# A minibinder on the helical face of a response regulator

The surface this binder covers is a helix and its neighbouring loops, where nonpolar side chains lie beside polar and charged ones. It belongs to a DNA-binding response regulator from Paenibacillus sp. YN15, and the sequence here may be just one domain of that protein.

Target: MQKSCMALHDSAKKGELVMHSVVIIDDHPLMAYATKELLEQELDVKVAALARNGEQGLEIIAASQPDLLLTDYKLPDMTGKDVAERISKCWPSIKVVIFSSIDVSSVVPQLLMAKVDGILSKENSQHTIVHAVSSVLDGFAVIPRTVDWQMGLCGQEEAVDLELSDKEVALMRYILDGNTIEQIAGQIHMSKRSVDNWIRKMYEKMGVKGRTQALELFLKSKYYAR

Starting binder, 89 residues: MPSREERAEKARRFREKHPEDVKQVKEFRKELERLEKTGDKEEMERFAKEMAKFFWRNLNPNPSSPENKEIIEDLDEIILKVYELMEKL

The predicted pose of the binder on its target:
């Protein structure tokens, strides 16, 4: 009878046992540590490093090239999307899982364009976290069922990505809040005609025909999604 | 934005509803003080693992959750001090 368990123990003694390497980027110290302990306890993984921001994480990734990156979306210096975009270009074999404390449903299309392999919430159960990471390591993508699949599959609409000035973002927020042209004109001390022209030019820049389409695009944009 | 008075009242109600969690944080602070004086690296790692178990067992893991905010801030301070101490050893 073959003693497979004994052979694995011998390999572990020599330090040659194959385990998946993971890096975690999260600026919440206890959360990062607790996630490391959860994954190492439940999976055959080693969390090689904990990074507190995106640049630190990318430096570690460049040096160690882990099998999987688990990163928060909102980081002090950049977003998890920014990290995923860099990984996709420089180290495309690294699996990327977003592990977010905020609702990222409005930016899921951008995350999929950035080639993320999984999207998780800090509100997910430990069971869900462990199984999602395991599935991604096995080559699956893990996306919450509540995601609007039409947004994720229609990535071409993101090609019009909103490049709005600070003034244009403020204007869209006035419109979203239900302000009329007259109310906006009063708030910013411009004539109604001037505001109307400004909105028209903004809609042309956005590639939309009217208010409804503009709001739909703005609600999907980085300026609303947080 | 909640006022200073609203935040203070919310924290007071949390402490009244979660006395065992508040007590556990106080226990962790006491243990940290002991470890600062006499702890070795293995004891600090064991302590950090106990904090992680408490986190998963007792708290909403979303650090932005208002019900956990003060407790998470306290625990983050403690774990960072543990890292600092382990670095010295």
């Amino acid at each position: 009878m073959q003693k497979s368990c004994m052979a694995l123990h011998d390999s572990a003694k020599k330090g040659e046992l194959v385990m998946h390497s993971v890096v975690i980027i999260d600026d919440h110290p206890l959360m990062a540590y607790a996630t490391k302990e959860l994954l190492e306890q439940e999976l055959d993984v080693k969390v090689a490093a904990l990074a507190r921001n995106g640049e630190q994480g990318l430096e570690i990734i460049a040096a160690s090239q882990p099998d999987l990156l688990l990163t928060d979306y909102k980081l002090p210096d950049m977003t998890g999307k920014d990290v995923a975009e860099r990984i996709s270009k420089c180290w495309p074999s690294i699996k990327v899982v977003i592990f977010s404390s905020i609702d990222v449903s409005s930016v899921v299309p951008q995350l999929l364009m950035a080639k993320v392999d999984g999207i998780l919430s800090k509100e997910n159960s430990q069971h869900t976290i462990v199984h999602a990471v395991s599935s991604v390591l096995d080559g699956f993508a893990v996306i919450p069922r509540t995601v609007d699949w039409q947004m994720g599959l229609c990535g071409q609409e993101e090609a019009v990505d909103l490049e709005l000035s600070d003034k244009e973002v403020a204007l869209m927020r006035y419109i979203l809040d239900g302000n009329t042209i007259e109310q906006i004109a009063g708030q910013i001390h411009m004539s109604k005609r001037s505001v109307d022209n400004w909105i028209r030019k903004m809609y042309e820049k956005m590639g939309v025909k009217g208010r409804t389409q503009a709001l739909e695009l703005f609600l999907k944009s980085k300026y609303y999604a947080r | 934005m909640p006022s200073r008075e609203e935040r203070a009242e919310k924290a007071r109600r949390f402490r009244e509803k979660h006395p065992e969690d508040v007590k556990q944080v106080k226990e962790f602070r006491k243990e940290l003080e002991r470890l600062e004086k006499t702890g070795d690296k293995e004891e600090m790692e064991r302590f950090a693992k106990e904090m992680a178990k408490f986190f998963w067992r007792n708290l909403n893991p979303n650090p932005s959750s208002p019900e956990n905010k003060e407790i998470i801030e306290d625990l983050d301070e403690i774990i960072l001090k543990v890292y600092e101490l382990m670095e010295k050893l």

The binder lays its second and third helices against the target's stretch from Pro29 to Leu38, while the loop between them reaches toward the target's Ser101 and Glu123. All the structures and binding outcomes we discuss are computational estimates, and none has been measured. Each candidate is made from the working design, the best so far, and compared with it.

## The helices over the target's Pro29 to Glu37

We begin with Ala48→Leu and Asp76→Met, and predicted binding is much weaker. The binder's Leu48 touches the target's Tyr33, as alanine did, though the binder's Tyr83 loses that ring. Asp76 rests on the target's Pro29 and hydrogen-bonds to the backbone of its Leu30. Methionine touches both, plus the target's His28, but cannot make that bond. This is a plausible cost, although two edits share the result.

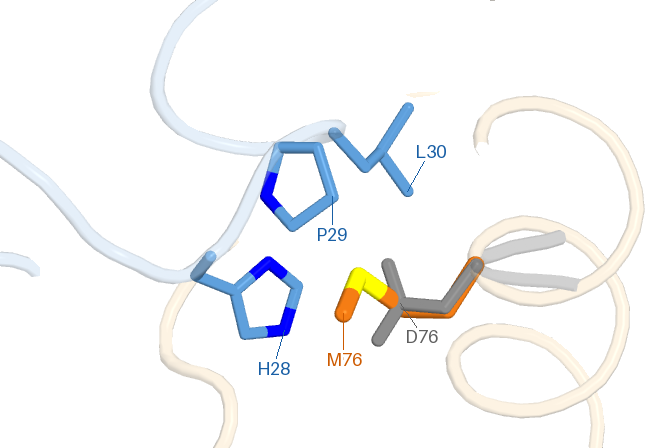
Asp76→Met by the target's His28, Pro29 and Leu30, with the old binder laid onto the new pose, the old side chain gray, the new one orange and target residues blue. The close-ups each come from a single predicted structure, whose polar contacts are dashed; the text counts only contacts that most of the models share.

The pair Ala52→Thr and Leu75→Tyr is expected to reduce affinity. Binder position 52 still meets the target's Tyr33, Ala34 and Glu37, and position 75 still meets its Leu30, but the binder's Ala48 leaves Tyr33. Both replacements are larger and more polar, so either may fit less comfortably.

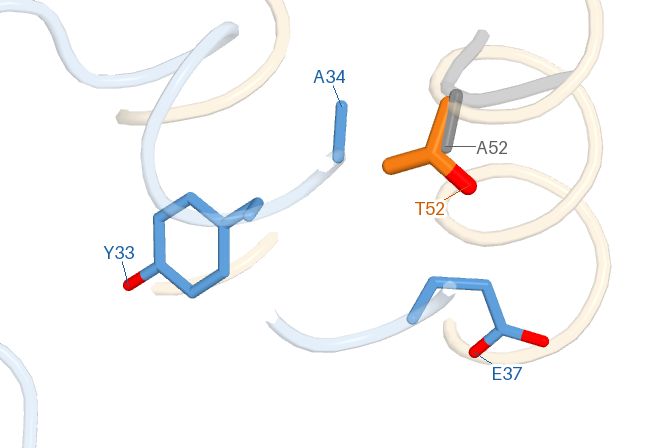
Ala52→Thr beside the target's Tyr33, Ala34 and Glu37.

With Asp76→Asn, predicted binding is essentially unchanged. Asparagine keeps the contact with the target's Pro29 and the bond to its Leu30 backbone, and the binder's Pro63 picks up the target's Lys122. The negative charge seems dispensable, so long as a similarly shaped group accepts the hydrogen bond.

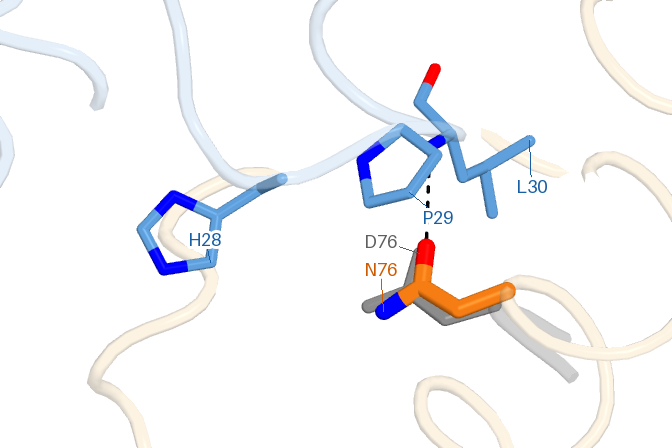
Asp76→Asn with the target's His28, Pro29 and Leu30.

Next come Met51→Val and Phe55→Tyr, which weaken predicted binding. Binder residue 51 only grazes the target's Leu30 in either form, and tyrosine covers the target's Leu30, Met31 and Ala34 as phenylalanine did. In the binder's loop, Pro61 loses the target's Met31 while Pro63 gains its Lys122. These contacts offer no clear explanation.

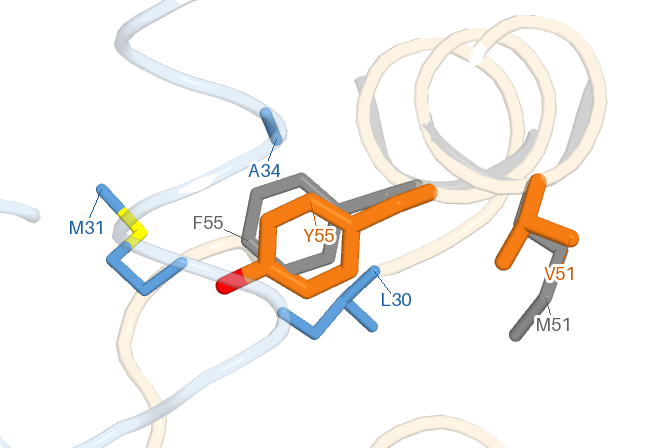
Phe55→Tyr and Met51→Val near the target's Leu30, Met31 and Ala34.

Ala48→Met is expected to enhance affinity, and it enters the working design. The partner is still the target's Tyr33, but a long, flexible, sulfur-containing side chain can probably cover more of an aromatic ring than a methyl group can. The gain comes even though the binder's Pro61 lets go of the target's Met31, and its Tyr83 of Tyr33. So losing that Tyr83 contact is unlikely, by itself, to explain our first candidate.

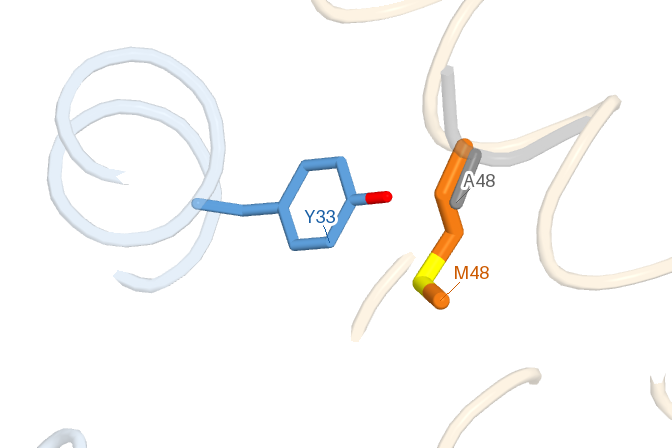
Ala48→Met against the target's Tyr33.

On this Met48 background, Pro61→Arg and Ile79→Met leave predicted affinity about level. Neither proline nor arginine at binder position 61 has a lasting partner on the target. Methionine at 79 takes over isoleucine's contacts with the target's Pro29, Leu30 and Tyr33, apparently an even trade between nonpolar side chains.

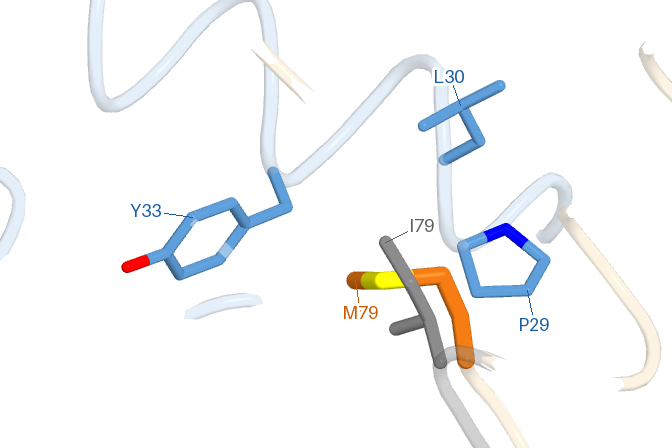
Ile79→Met among the target's Pro29, Leu30 and Tyr33.

Asp76→Asn, now alongside Met48, again makes no appreciable difference to predicted binding. The amide sits on the target's Pro29 and bonds to the Leu30 backbone, just as the carboxylate does.

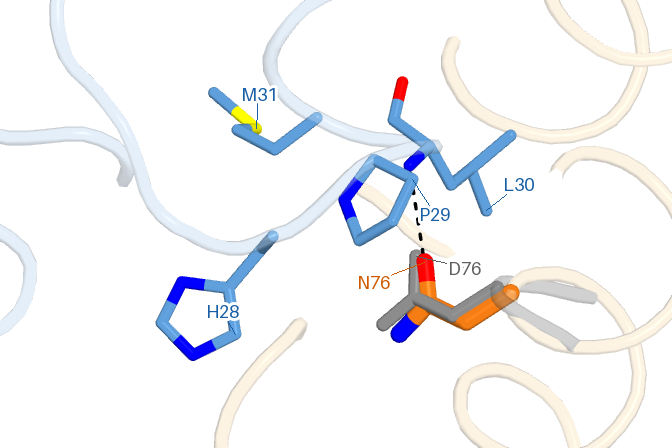
Asp76→Asn near the target's His28, Pro29, Leu30 and Met31.

For Leu80→Ser, expected affinity holds steady. The binder's leucine leans on the target's Pro29, whereas the short serine hardly reaches it. We can infer that this contact contributes little, though we keep leucine because serine offers no gain.

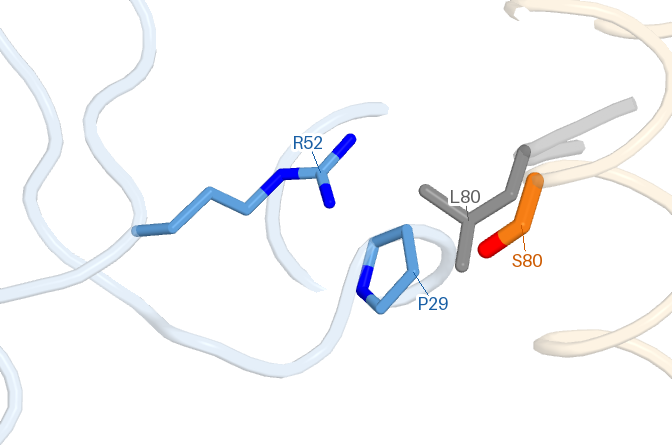
Leu80→Ser with the target's Pro29 and Arg52.

When Phe55→Tyr is combined with Leu75→Ile, predicted binding is stronger, and both join Met48 in the working design. The binder's Tyr55 retains the target's Leu30, Met31 and Ala34, and Ile75 stays on Leu30. What is new is a hydrogen bond from the binder's Asn60 to the backbone of the target's Asn124, so a small repacking may settle the loop. Remember that Tyr55 also appeared in a losing pair, on an earlier background. We cannot credit either edit alone.

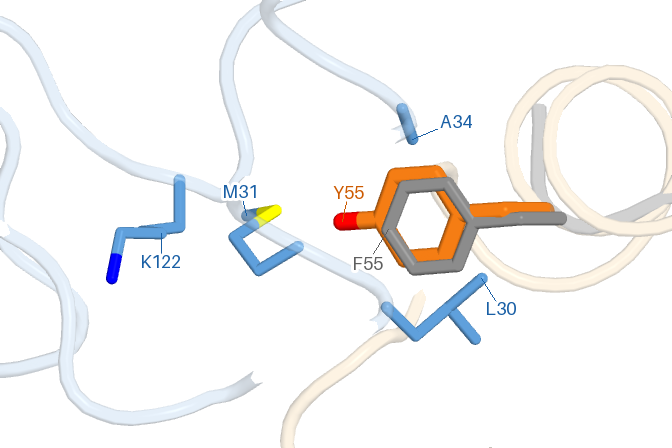
Phe55→Tyr beside the target's Leu30, Met31, Ala34 and Lys122.

## The connecting loop and its surroundings

Ser64→Asn with Glu67→Leu has little effect on predicted binding. The binder's Ser64 hydrogen-bonds to the target's Glu123, and asparagine keeps that bond while adding another to the backbone of the target's Ser101. Binder position 67 has no consistent contact either way. The binder's Pro63 and Asp76 also gain the target's Lys122 and His28, respectively, yet these additions bring no net benefit.

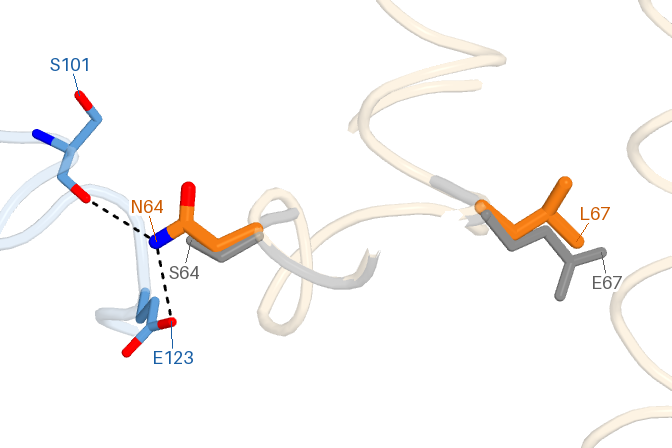
Ser64→Asn and Glu67→Leu with the target's Ser101 and Glu123, the old binder laid onto the new pose.

Take Pro63→Ile together with Ile79→Met, and expected affinity is much the same. The binder's Ile63 adds the target's Met31 to proline's contact with Glu123, and Met79 adds Tyr33 to Pro29 and Leu30. Meanwhile the binder's Asn60 loses its bond to the target's Asn124. Gains and losses may simply cancel.

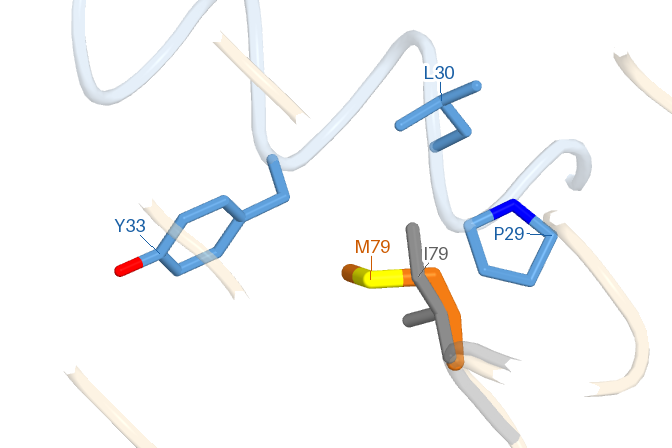
Ile79→Met by the target's Pro29, Leu30 and Tyr33.

Ser64→Asn on its own is also neutral for predicted binding. It again bonds to both the target's Glu123 and its Ser101 backbone. An extra hydrogen bond may earn little when the same groups could otherwise bond to water.

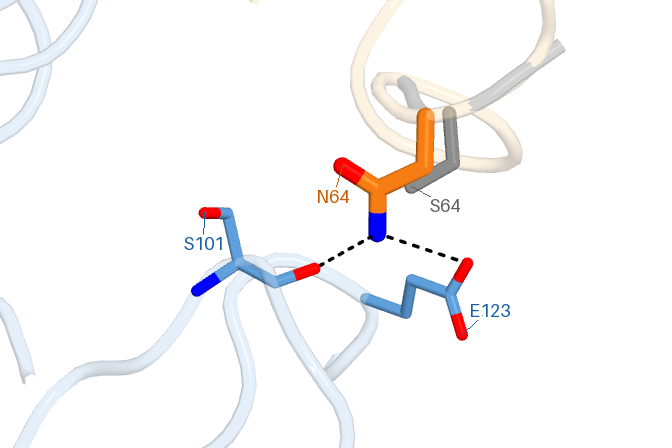
Ser64→Asn beside the target's Ser101 and Glu123.

## The binder's three helices

Returning to Asp76→Asn in the current working design, we see no real shift in predicted affinity. The target's Pro29 and Leu30 are held as before, while the binder's Trp56 gains the target's Met31 and its Pro63 gains Lys122. The two side chains look interchangeable across these backgrounds.

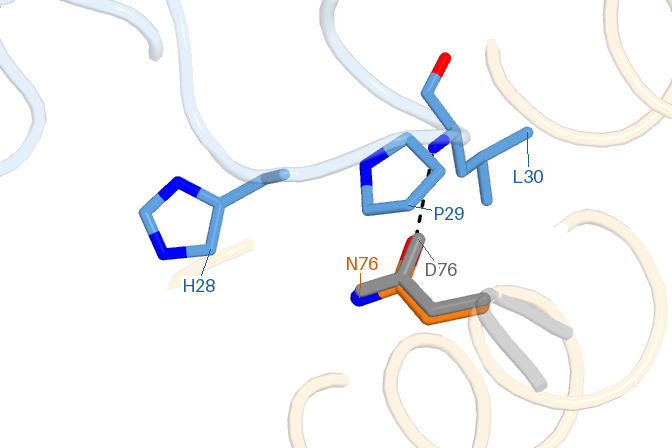
Asp76→Asn next to the target's His28, Pro29 and Leu30.

Arg4→Pro leaves predicted binding about where it is. This position, at the start of the binder's first helix, has no stable target contact with either side chain, so it teaches us little about recognition.

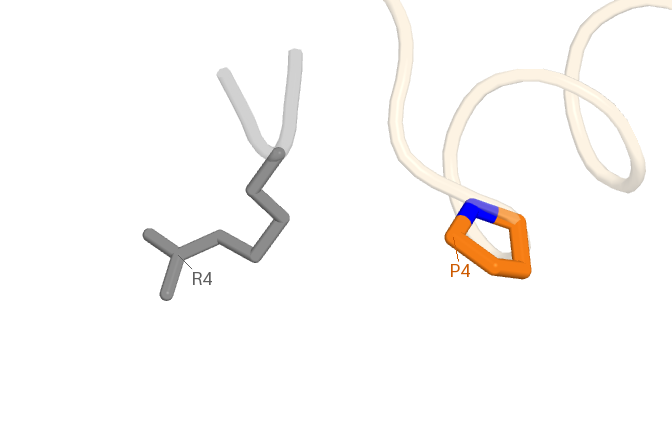
Arg4→Pro, with the old binder laid onto the new pose and no target residue close enough to draw.

Together, Ile72→Ala and Asp76→Thr are expected to reduce affinity sharply. The binder's Ile72 sits against the target's Leu30, which alanine scarcely reaches. Thr76 stays on the target's Pro29 but loses the Leu30 backbone bond, and the binder's Ile79 slips off Pro29. Either loss around Leu30 could matter, but notice that both candidates that break this bond at 76 fare badly.

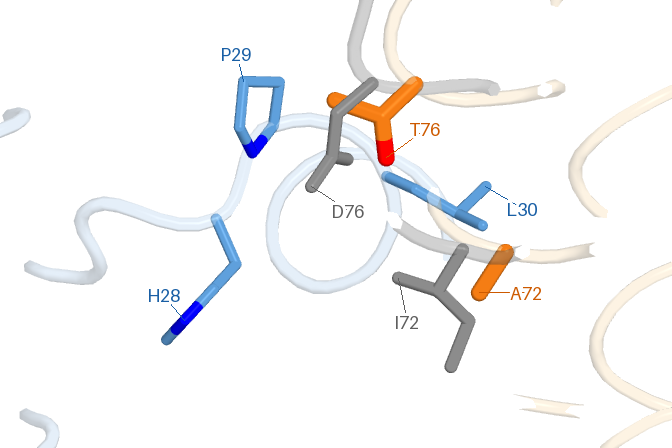
Asp76→Thr and Ile72→Ala near the target's His28, Pro29 and Leu30.

Predicted binding is far weaker with Ala52→Val and Ile79→Thr. The binder's Val52 keeps the target's Tyr33 and Ala34 but loses Glu37. Along the same binder helix, Lys49 leaves Glu37, Tyr55 leaves Leu30, and Trp56 loses its bond to the Ala34 backbone. New contacts from the binder's Met51, Ser64 and Asp76 do not compensate. Valine's branch may push the helix out of place, while Thr79 puts a hydroxyl by the target's nonpolar Pro29 and Leu30.

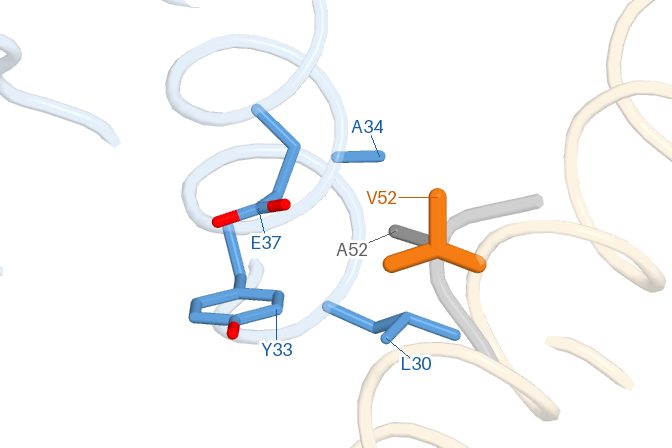
Ala52→Val with the target's Leu30, Tyr33, Ala34 and Glu37.

Ala52→Asn and Ile72→Phe bring a large drop in expected affinity. Beforehand, the binder's Ala52 nestles against the target's Tyr33, Ala34 and Glu37, and Ile72 against its Leu30. Afterward, the complex cannot be modelled reliably, so we cannot describe new contacts. Crowding by either larger side chain is only a guess.

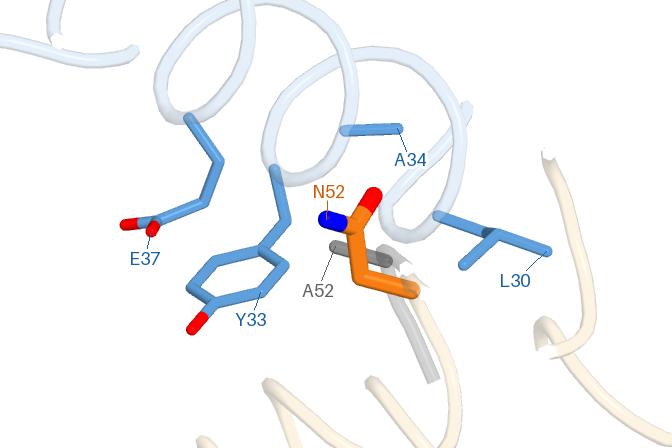
Ala52→Asn with the target's Leu30, Tyr33, Ala34 and Glu37.

## The interface as a whole

The best design overall carries Ala48→Met, Phe55→Tyr and Leu75→Ile. Its interface is modelled with confidence, and its predicted binding is stronger than the starting binder's.

Final binder: MPSREERAEKARRFREKHPEDVKQVKEFRKELERLEKTGDKEEMERFMKEMAKFYWRNLNPNPSSPENKEIIEDIDEIILKVYELMEKL

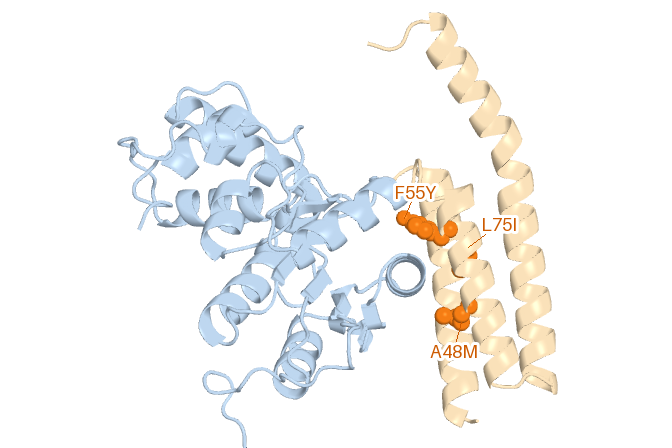
The final complex, with the target pale blue, the binder pale orange and side chains that differ from the start as orange spheres.

So what does this target want? The predictions favor nonpolar cover for its Pro29 and Leu30, supplied by the binder's Ile72, Ile75 and Ile79, with methionine apparently acceptable at 79. Beside these, they favor aspartate or asparagine at binder position 76, bonded to the target's Leu30 backbone.

On the binder's second helix, they favor methionine at 48 against the target's Tyr33, a small alanine at 52, and an aromatic ring at 55, with tyrosine succeeding in company with Ile75. The binder's Trp56 bonds to the target's Ala34 backbone and touches Leu38, Gln126 and Ile129, while its Lys49 meets Glu37, though neither is tested by an edit. In the binder's loop, polar Asn60 and Ser64 bond to the target's stretch from Lys122 to Asn124, and extra contacts nearby bring no predicted gain.

The predictions argue against enlarging binder position 52, giving up the backbone bond at 76, greatly resizing 72, or placing polar groups at 75 and 79. Each of those warnings comes from paired edits, so hold them more loosely than the isolated predicted gain from Met48.